Biochemist: How does a nanobody grip a largely helical surface where water-loving carboxylates lie beside nonpolar side chains? The target is a Planctomycetaceae flavohemoprotein.

Target: MLLALELMPVPMTTVETVRESYARCRQNPDFFDAFYDHFARKSSEIGPLFSNTDMQKQNELLSDAIVSLISFAKGDSAARQHIEEIRLSHDRYQLNIKPKWYPFWIEALLDTIKESDPDCTPELLENWQTVIQPGIDHILSFHSGVRRDESAE

Starting nanobody: QVQLQESGGGLVQAGGSLRLSCAASGRTFSTFRMGWFRQAPGKEREFVAAISVEFGLTNYADSVKGRFTISRDNAKNTVYLQMNSLKPEDTAVYYCAAAPRRERGRTNRYWGQGTQVTVSS

Modelled complex:
Amino acid sequence: MLLALELMPVPMTTVETVRESYARCRQNPDFFDAFYDHFARKSSEIGPLFSNTDMQKQNELLSDAIVSLISFAKGDSAARQHIEEIRLSHDRYQLNIKPKWYPFWIEALLDTIKESDPDCTPELLENWQTVIQPGIDHILSFHSGVRRDESAE
Amino acid sequence: QVQLQESGGGLVQAGGSLRLSCAASGRTFSTFRMGWFRQAPGKEREFVAAISVEFGLTNYADSVKGRFTISRDNAKNTVYLQMNSLKPEDTAVYYCAAAPRRERGRTNRYWGQGTQVTVSS
Repeated sequence: MLLALELMPVPMTTVETVRESYARCRQNPDFFDAFYDHFARKSSEIGPLFSNTDMQKQNELLSDAIVSLISFAKGDSAARQHIEEIRLSHDRYQLNIKPKWYPFWIEALLDTIKESDPDCTPELLENWQTVIQPGIDHILSFHSGVRRDESAE
Repeated sequence: QVQLQESGGGLVQAGGSLRLSCAASGRTFSTFRMGWFRQAPGKEREFVAAISVEFGLTNYADSVKGRFTISRDNAKNTVYLQMNSLKPEDTAVYYCAAAPRRERGRTNRYWGQGTQVTVSS
């Protein structure tokens, strides 16, 4: 009954498919700005979070996060460290994302890929979610045996 | 299609200010982002500033942060670039650009004709 899902990394061919898709998406010079437009549309509470944000710096953080999520799926140690830093910070500056927004964050990313990748198919979007989900799950992890220090009373 | 019409360029002394306008017209107002690029003689066209049409999210090139402000008036389908503390190196043709939504695979920006800004010392 004890199962460690992290023991089975995503297949390398799926990771490479997603990496190639990301490279195609990056030929859209408006990719990151389009992401934030999709994200802000998911909830009226999201847009105001960015109203005084340096969006150039925010786009760089998003780019780094996407690369790290893709590399996390194949067990890359630098990506694991970066994803752990995101998990611990939850700070507005990092990704400006509270845990409750991650489903919308994923949806916005998939919407942006759909409009940016000329080779996009429904299967490619499923591969994207498969590849990024392990890192997102790690970011949202609060209760493996590692963590119970936020019992403020 | 979308047509973009710039105005407000001209000659100004260093330290002065100008306000550029870009009015959008045409069939599609599905444009999600509008902004400004500039091209000086002998240089590549470079990004200056952009704004999200619906949500007002702004982005600036490092060289203009703190001096330039982009804003929008959605009722007029117009964006503005307020340029303060102008320097001779700001001399360029300024182009309005618009990024449409729903481009399959590639974003084809729309471009205006450009307006000359000249900053004399």

Structural biologist: Every structure and outcome here is computed rather than measured. Numbering is sequential, not an antibody scheme, and substitutions are always the binder's.

Biochemist: What would you expect from F to P at position 55 and G to S at position 105?

Structural biologist: Much weaker predicted binding, with no reliable pose. In CDR2, F55 lies against target D37, A40 and R41; in CDR3, G105 hydrogen-bonds to target E115's backbone. Either substitution could be responsible.

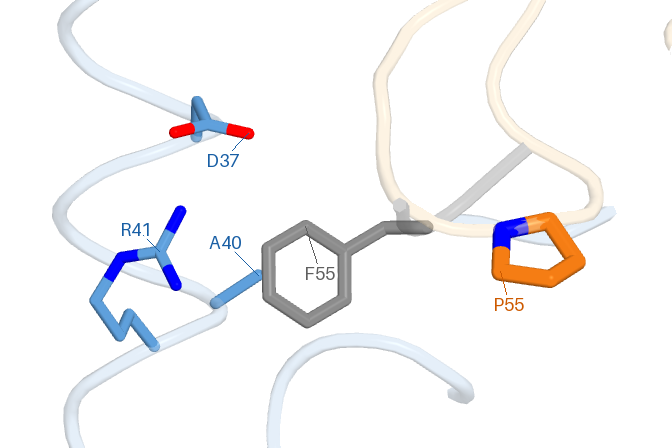
F to P at position 55, overlaid on the earlier pose, with the old side chain gray, the new orange, and target D37, A40 and R41 blue. Here and below, any dashes link polar atoms that lie close in one sampled model; the text goes by what most predictions agree on, which may be fewer bonds.

Biochemist: Would E to F at position 103 and T to I at position 107 leave binding unaffected?

Structural biologist: No, predicted binding rises, making this the baseline. E103 only grazes target E115; F103 bonds to its backbone and meets Q27, N28 and S116. I107 trades a hydrogen bond to target N28 for contact with P29. Added nonpolar contact may help.

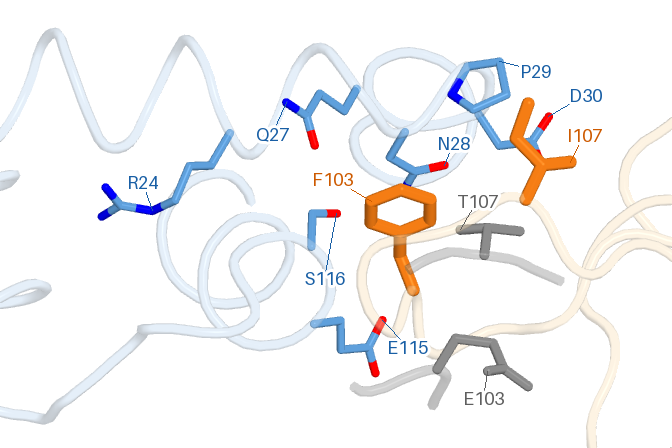
E to F at position 103 and T to I at position 107, near target Q27, N28, P29 and E115.

Biochemist: Do R to K at position 33 and L to W at position 57 cost anything?

Structural biologist: No, modelled binding improves, and both stay. In CDR1, K33 pairs with target D30 and D33, where the baseline's arginine reaches only D33. W57 keeps leucine's contacts with target Y36, F50 and M55 and adds A40 and G47, plausibly filling this nonpolar patch better.

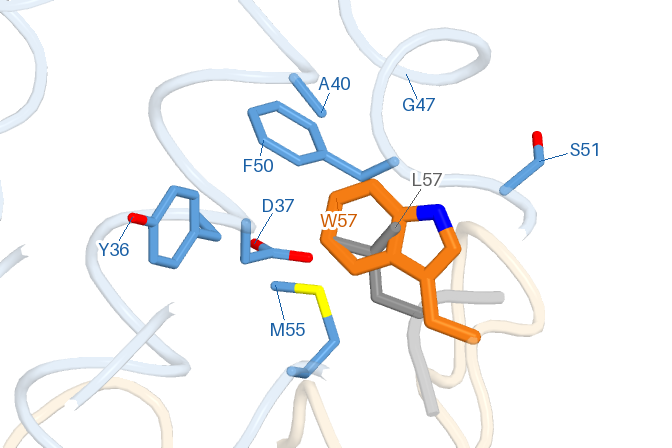
L to W at position 57, near target Y36, A40, G47, F50 and M55.

Biochemist: What about F to S at position 29, P to V at position 100, R to Y at position 101 and N to A at position 108?

Structural biologist: Stronger predicted binding; all carry forward. R101 pairs with target D37 but sits near positive R41. Y101 hydrogen-bonds to target D37 and touches H38 and E115, perhaps relieving repulsion. A108 loses contact with target P29; binder positions 29 and 100 have no steady partners.

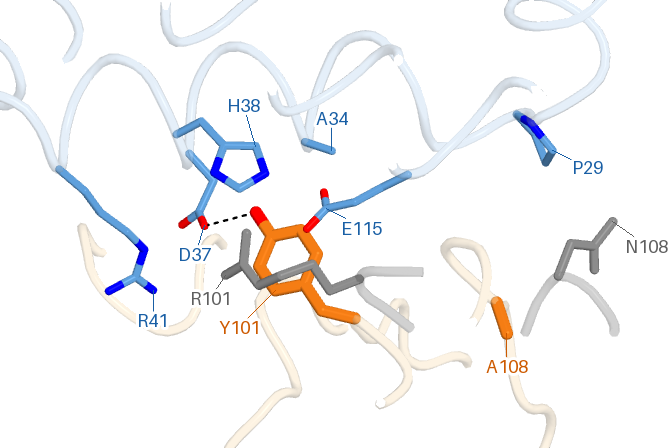
R to Y at position 101 and N to A at position 108, near target P29, D37, H38 and R41.

Biochemist: Is binding unaffected by K to R at position 33, G to A at position 105, I to V at position 107 and R to Y at position 109?

Structural biologist: No, predicted binding plummets, leaving no trustworthy pose. Tyrosine cannot keep R109's salt bridge to target D30, one possible cause.

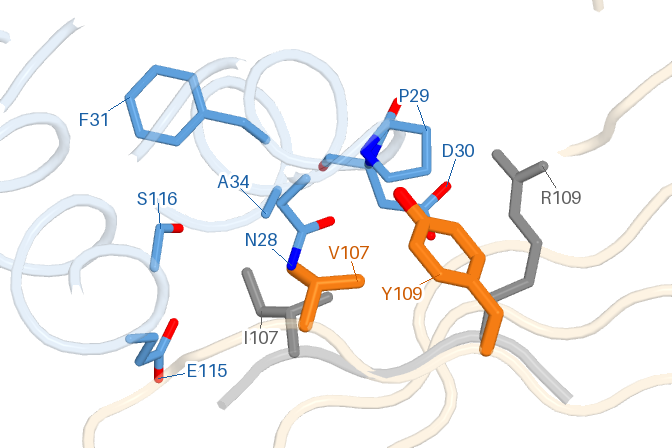
R to Y at position 109 and I to V at position 107, overlaid near target N28, P29 and D30.

Biochemist: Do F to H at position 32, F to Y at position 55, T to G at position 58 and A to T at position 108 cost binding?

Structural biologist: Yes, heavily in the prediction, with no dependable pose. F32 rests on target D33, A34 and D37; making it or binder F55 more polar may disturb packing.

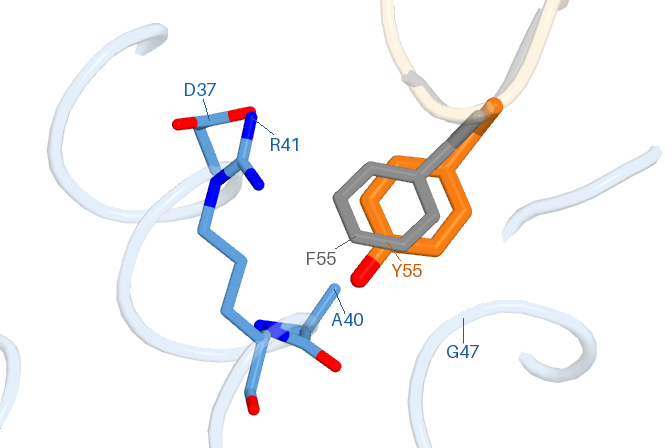
F to Y at position 55, overlaid near target D37, A40 and R41.

Biochemist: What follows from F to T at position 32, F to N at position 55, Y to G at position 101 and R to L at position 106?

Structural biologist: Far weaker predicted binding, without a credible pose. Three rings surrounding target D37 disappear together, probably removing much of the packing.

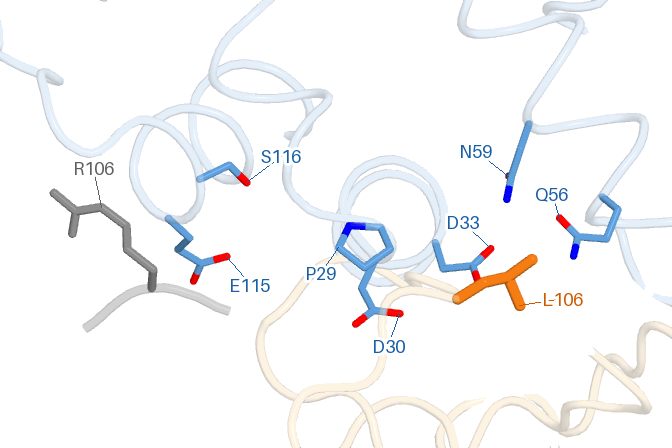
R to L at position 106, overlaid near target P29, D30, E115 and S116.

Biochemist: Do S to G at position 30, V to I at position 53, R to T at position 102 and F to E at position 103 leave binding unchanged?

Structural biologist: No, computed binding rises, giving a new baseline. None contacts the target steadily before or after, since F103 has already lost its partners. Binder R106 gains a hydrogen bond to target E115's backbone and loses S116, but contacts don't clearly explain the improvement.

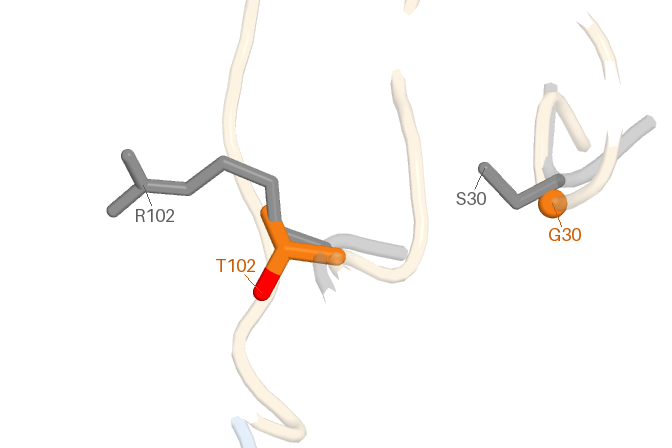
S to G at position 30 and R to T at position 102, with no target residue close enough to draw.

Biochemist: Is there a cost to F to I at position 32, K to E at position 33, Y to F at position 101 and R to F at position 106?

Structural biologist: Yes, a large predicted loss, and the pose is uncertain. E33 would face negative target D30 and D33, and F101 lacks the hydroxyl for bonding to target D37.

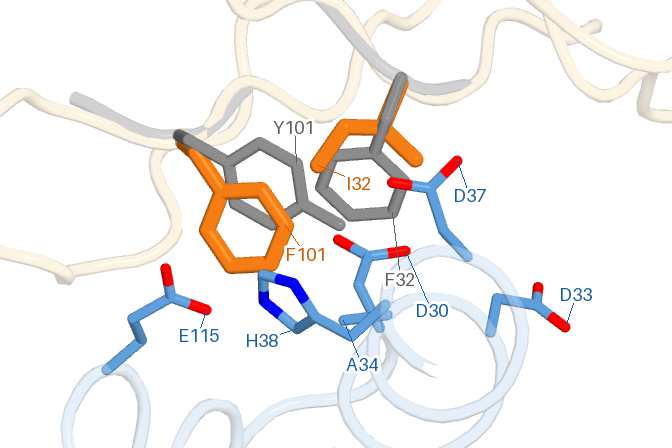
Y to F at position 101 and F to I at position 32, overlaid near target D33, D37 and H38.

Biochemist: What should F to L at position 32, K to R at position 33, Y to R at position 101 and R to L at position 106 do?

Structural biologist: Greatly weaken predicted binding. L32 loses target D33 and A34, R33 loses target D30, and L106 loses target P118. R101's salt bridges to target D37 and E115 apparently cannot compensate.

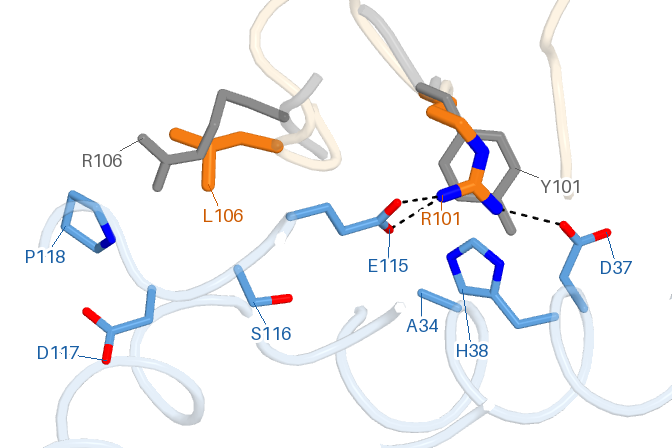
Y to R at position 101 and R to L at position 106, near target D37, E115 and P118.

Biochemist: Would binding be unchanged by W to Y at position 57 and Y to E at position 101?

Structural biologist: No, modelled binding drops sharply and the pose shifts. Y57 loses target Y36, A40 and M55. E101 loses the bond to target D37 and probably repels E115.

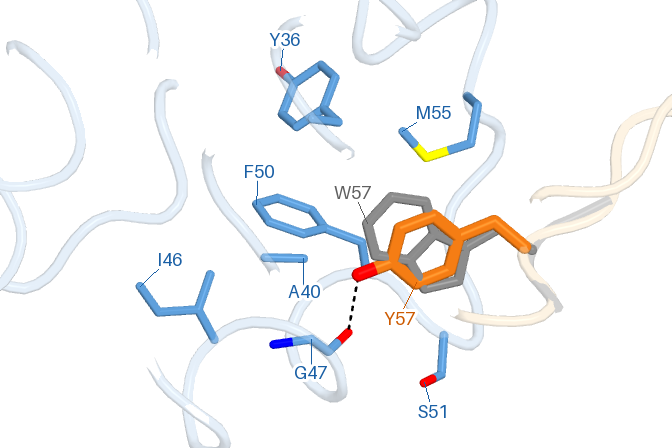
W to Y at position 57, near target Y36, G47, F50 and S51.

Biochemist: Do T to I at position 31, F to W at position 32, W to F at position 57 and Y to R at position 101 cost anything?

Structural biologist: Yes, predicted binding falls, though less steeply. F57 keeps the packing partners but cannot hydrogen-bond to target G47, and R101 sits near target R41. W32 adds contact with target D30; I31 has no steady partner.

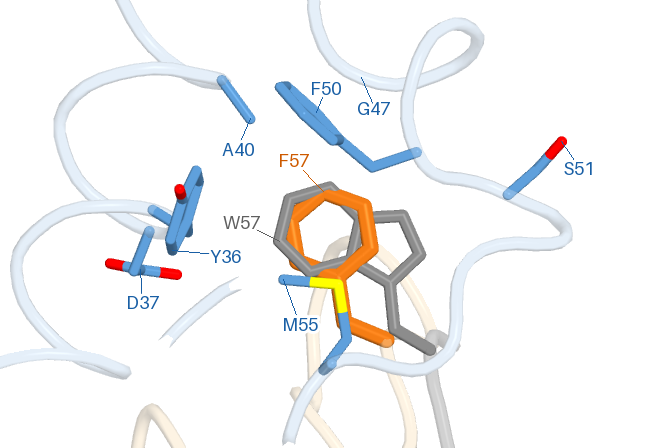
W to F at position 57, near target Y36, G47 and F50.

Biochemist: What would G to N at position 105 and I to R at position 107 do?

Structural biologist: Weaken predicted binding greatly. Baseline I107 makes backbone hydrogen bonds to target N28 and E115; R107 loses both, suggesting a poorly seated loop. N105, like glycine, only brushes the target.

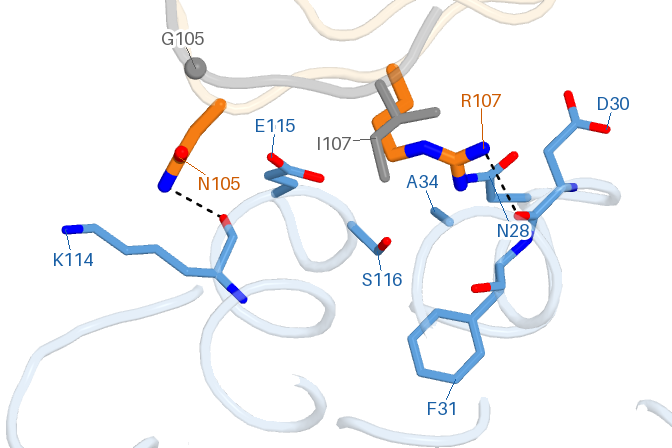
I to R at position 107 and G to N at position 105, near target N28, A34 and E115.

Biochemist: Is binding indifferent to W to S at position 57, R to T at position 106, I to F at position 107 and R to K at position 109?

Structural biologist: No, predicted binding falls steeply, with no convincing pose. Serine cannot cover tryptophan's patch, though the CDR3 substitutions may also matter.

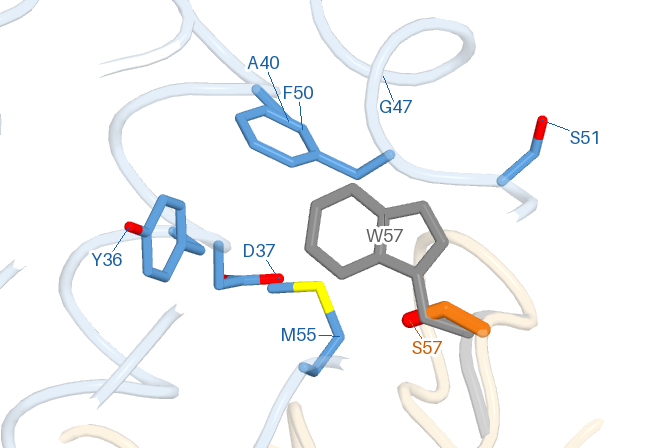
W to S at position 57, overlaid near target Y36, F50 and M55.

Biochemist: Do N to H at position 59 and R to L at position 106 carry a cost?

Structural biologist: Yes, a large computed one, without a reliable pose. Binder N59 only skims target D54 and Q56, so disturbing R106's hold on target E115 and P118 seems the likelier cause.

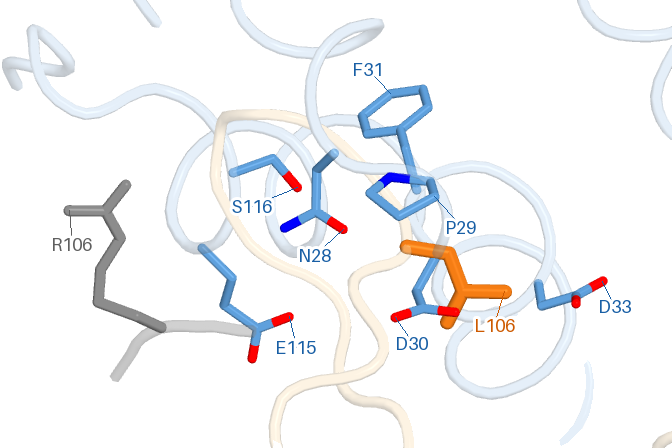
R to L at position 106, overlaid near target N28, E115 and S116.

Biochemist: What do you expect from F to H at position 32 and N to L at position 59?

Structural biologist: Much weaker predicted binding and no settled pose. Polar histidine may replace phenylalanine poorly over target A34, but its effect isn't isolated.

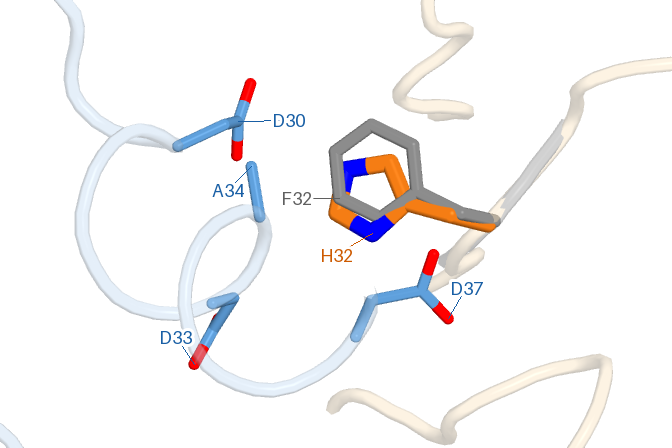
F to H at position 32, overlaid near target D33, A34 and D37.

Biochemist: Would F to Y at position 32, F to H at position 55, N to D at position 59 and G to S at position 105 leave binding alone?

Structural biologist: No, expected binding drops severely, and placement is unreliable. Both phenylalanines beside target D37 become more polar, possibly making them costlier to bury.

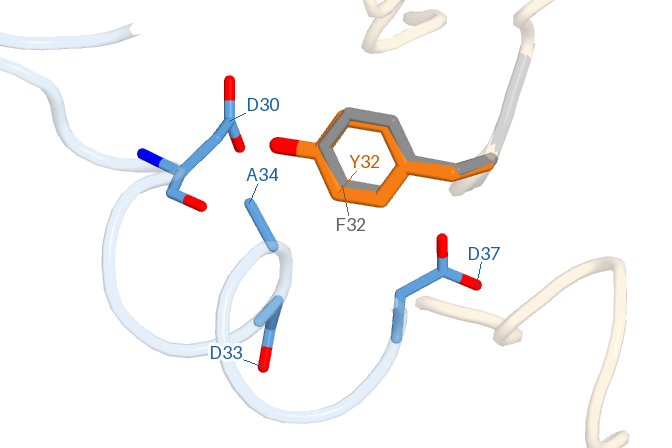
F to Y at position 32, overlaid near target D33, A34 and D37.

Biochemist: Do F to V at position 55 and R to K at position 109 cost anything?

Structural biologist: Yes, much predicted binding is lost. V55 touches target Y36 instead of D37, A40 and R41, while K109 loses the salt bridge to target D30. Binder W57 also loses target A40 and G47.

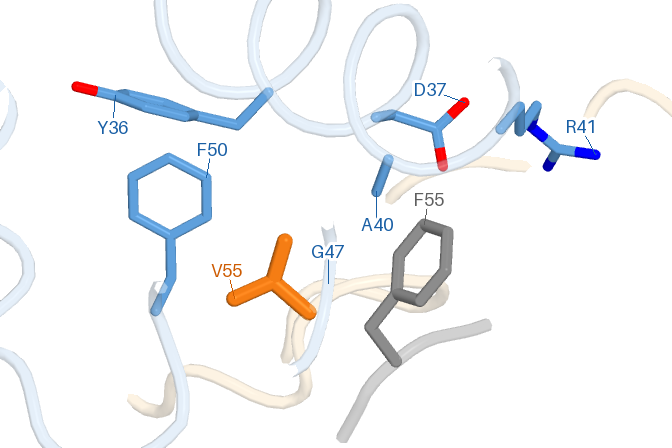
F to V at position 55, near target Y36, D37, A40 and R41.

Biochemist: Which design comes out best?

Structural biologist: The baseline carrying S29, G30, K33, I53, W57, V100, Y101, T102, I107 and A108, predicted to bind far better than the start.

Final nanobody: QVQLQESGGGLVQAGGSLRLSCAASGRTSGTFKMGWFRQAPGKEREFVAAISIEFGWTNYADSVKGRFTISRDNAKNTVYLQMNSLKPEDTAVYYCAAAVYTERGRIARYWGQGTQVTVSS

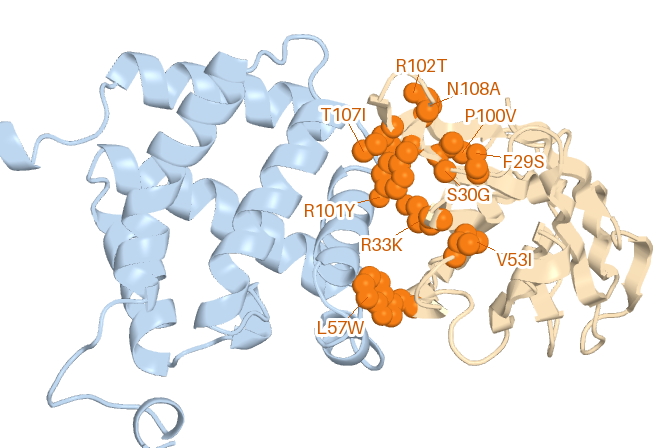
The final complex, with the target pale blue, the binder pale orange and substituted side chains as orange spheres.

Biochemist: What does this target want from a binder?

Structural biologist: The predictions favor phenylalanines at binder positions 32 and 55 and tyrosine at 101 around target D37, plus tryptophan at 57 to cover the nonpolar patch and bond to target G47. They favor positive K33 and R109 against target D30 and D33, with R106 and I107 holding CDR3 against target E115.

They disfavor smaller or more polar replacements for those rings, acids facing the target's carboxylates, and arginine at binder positions 101 or 107. Because substitutions come in groups, each individual preference remains an inference.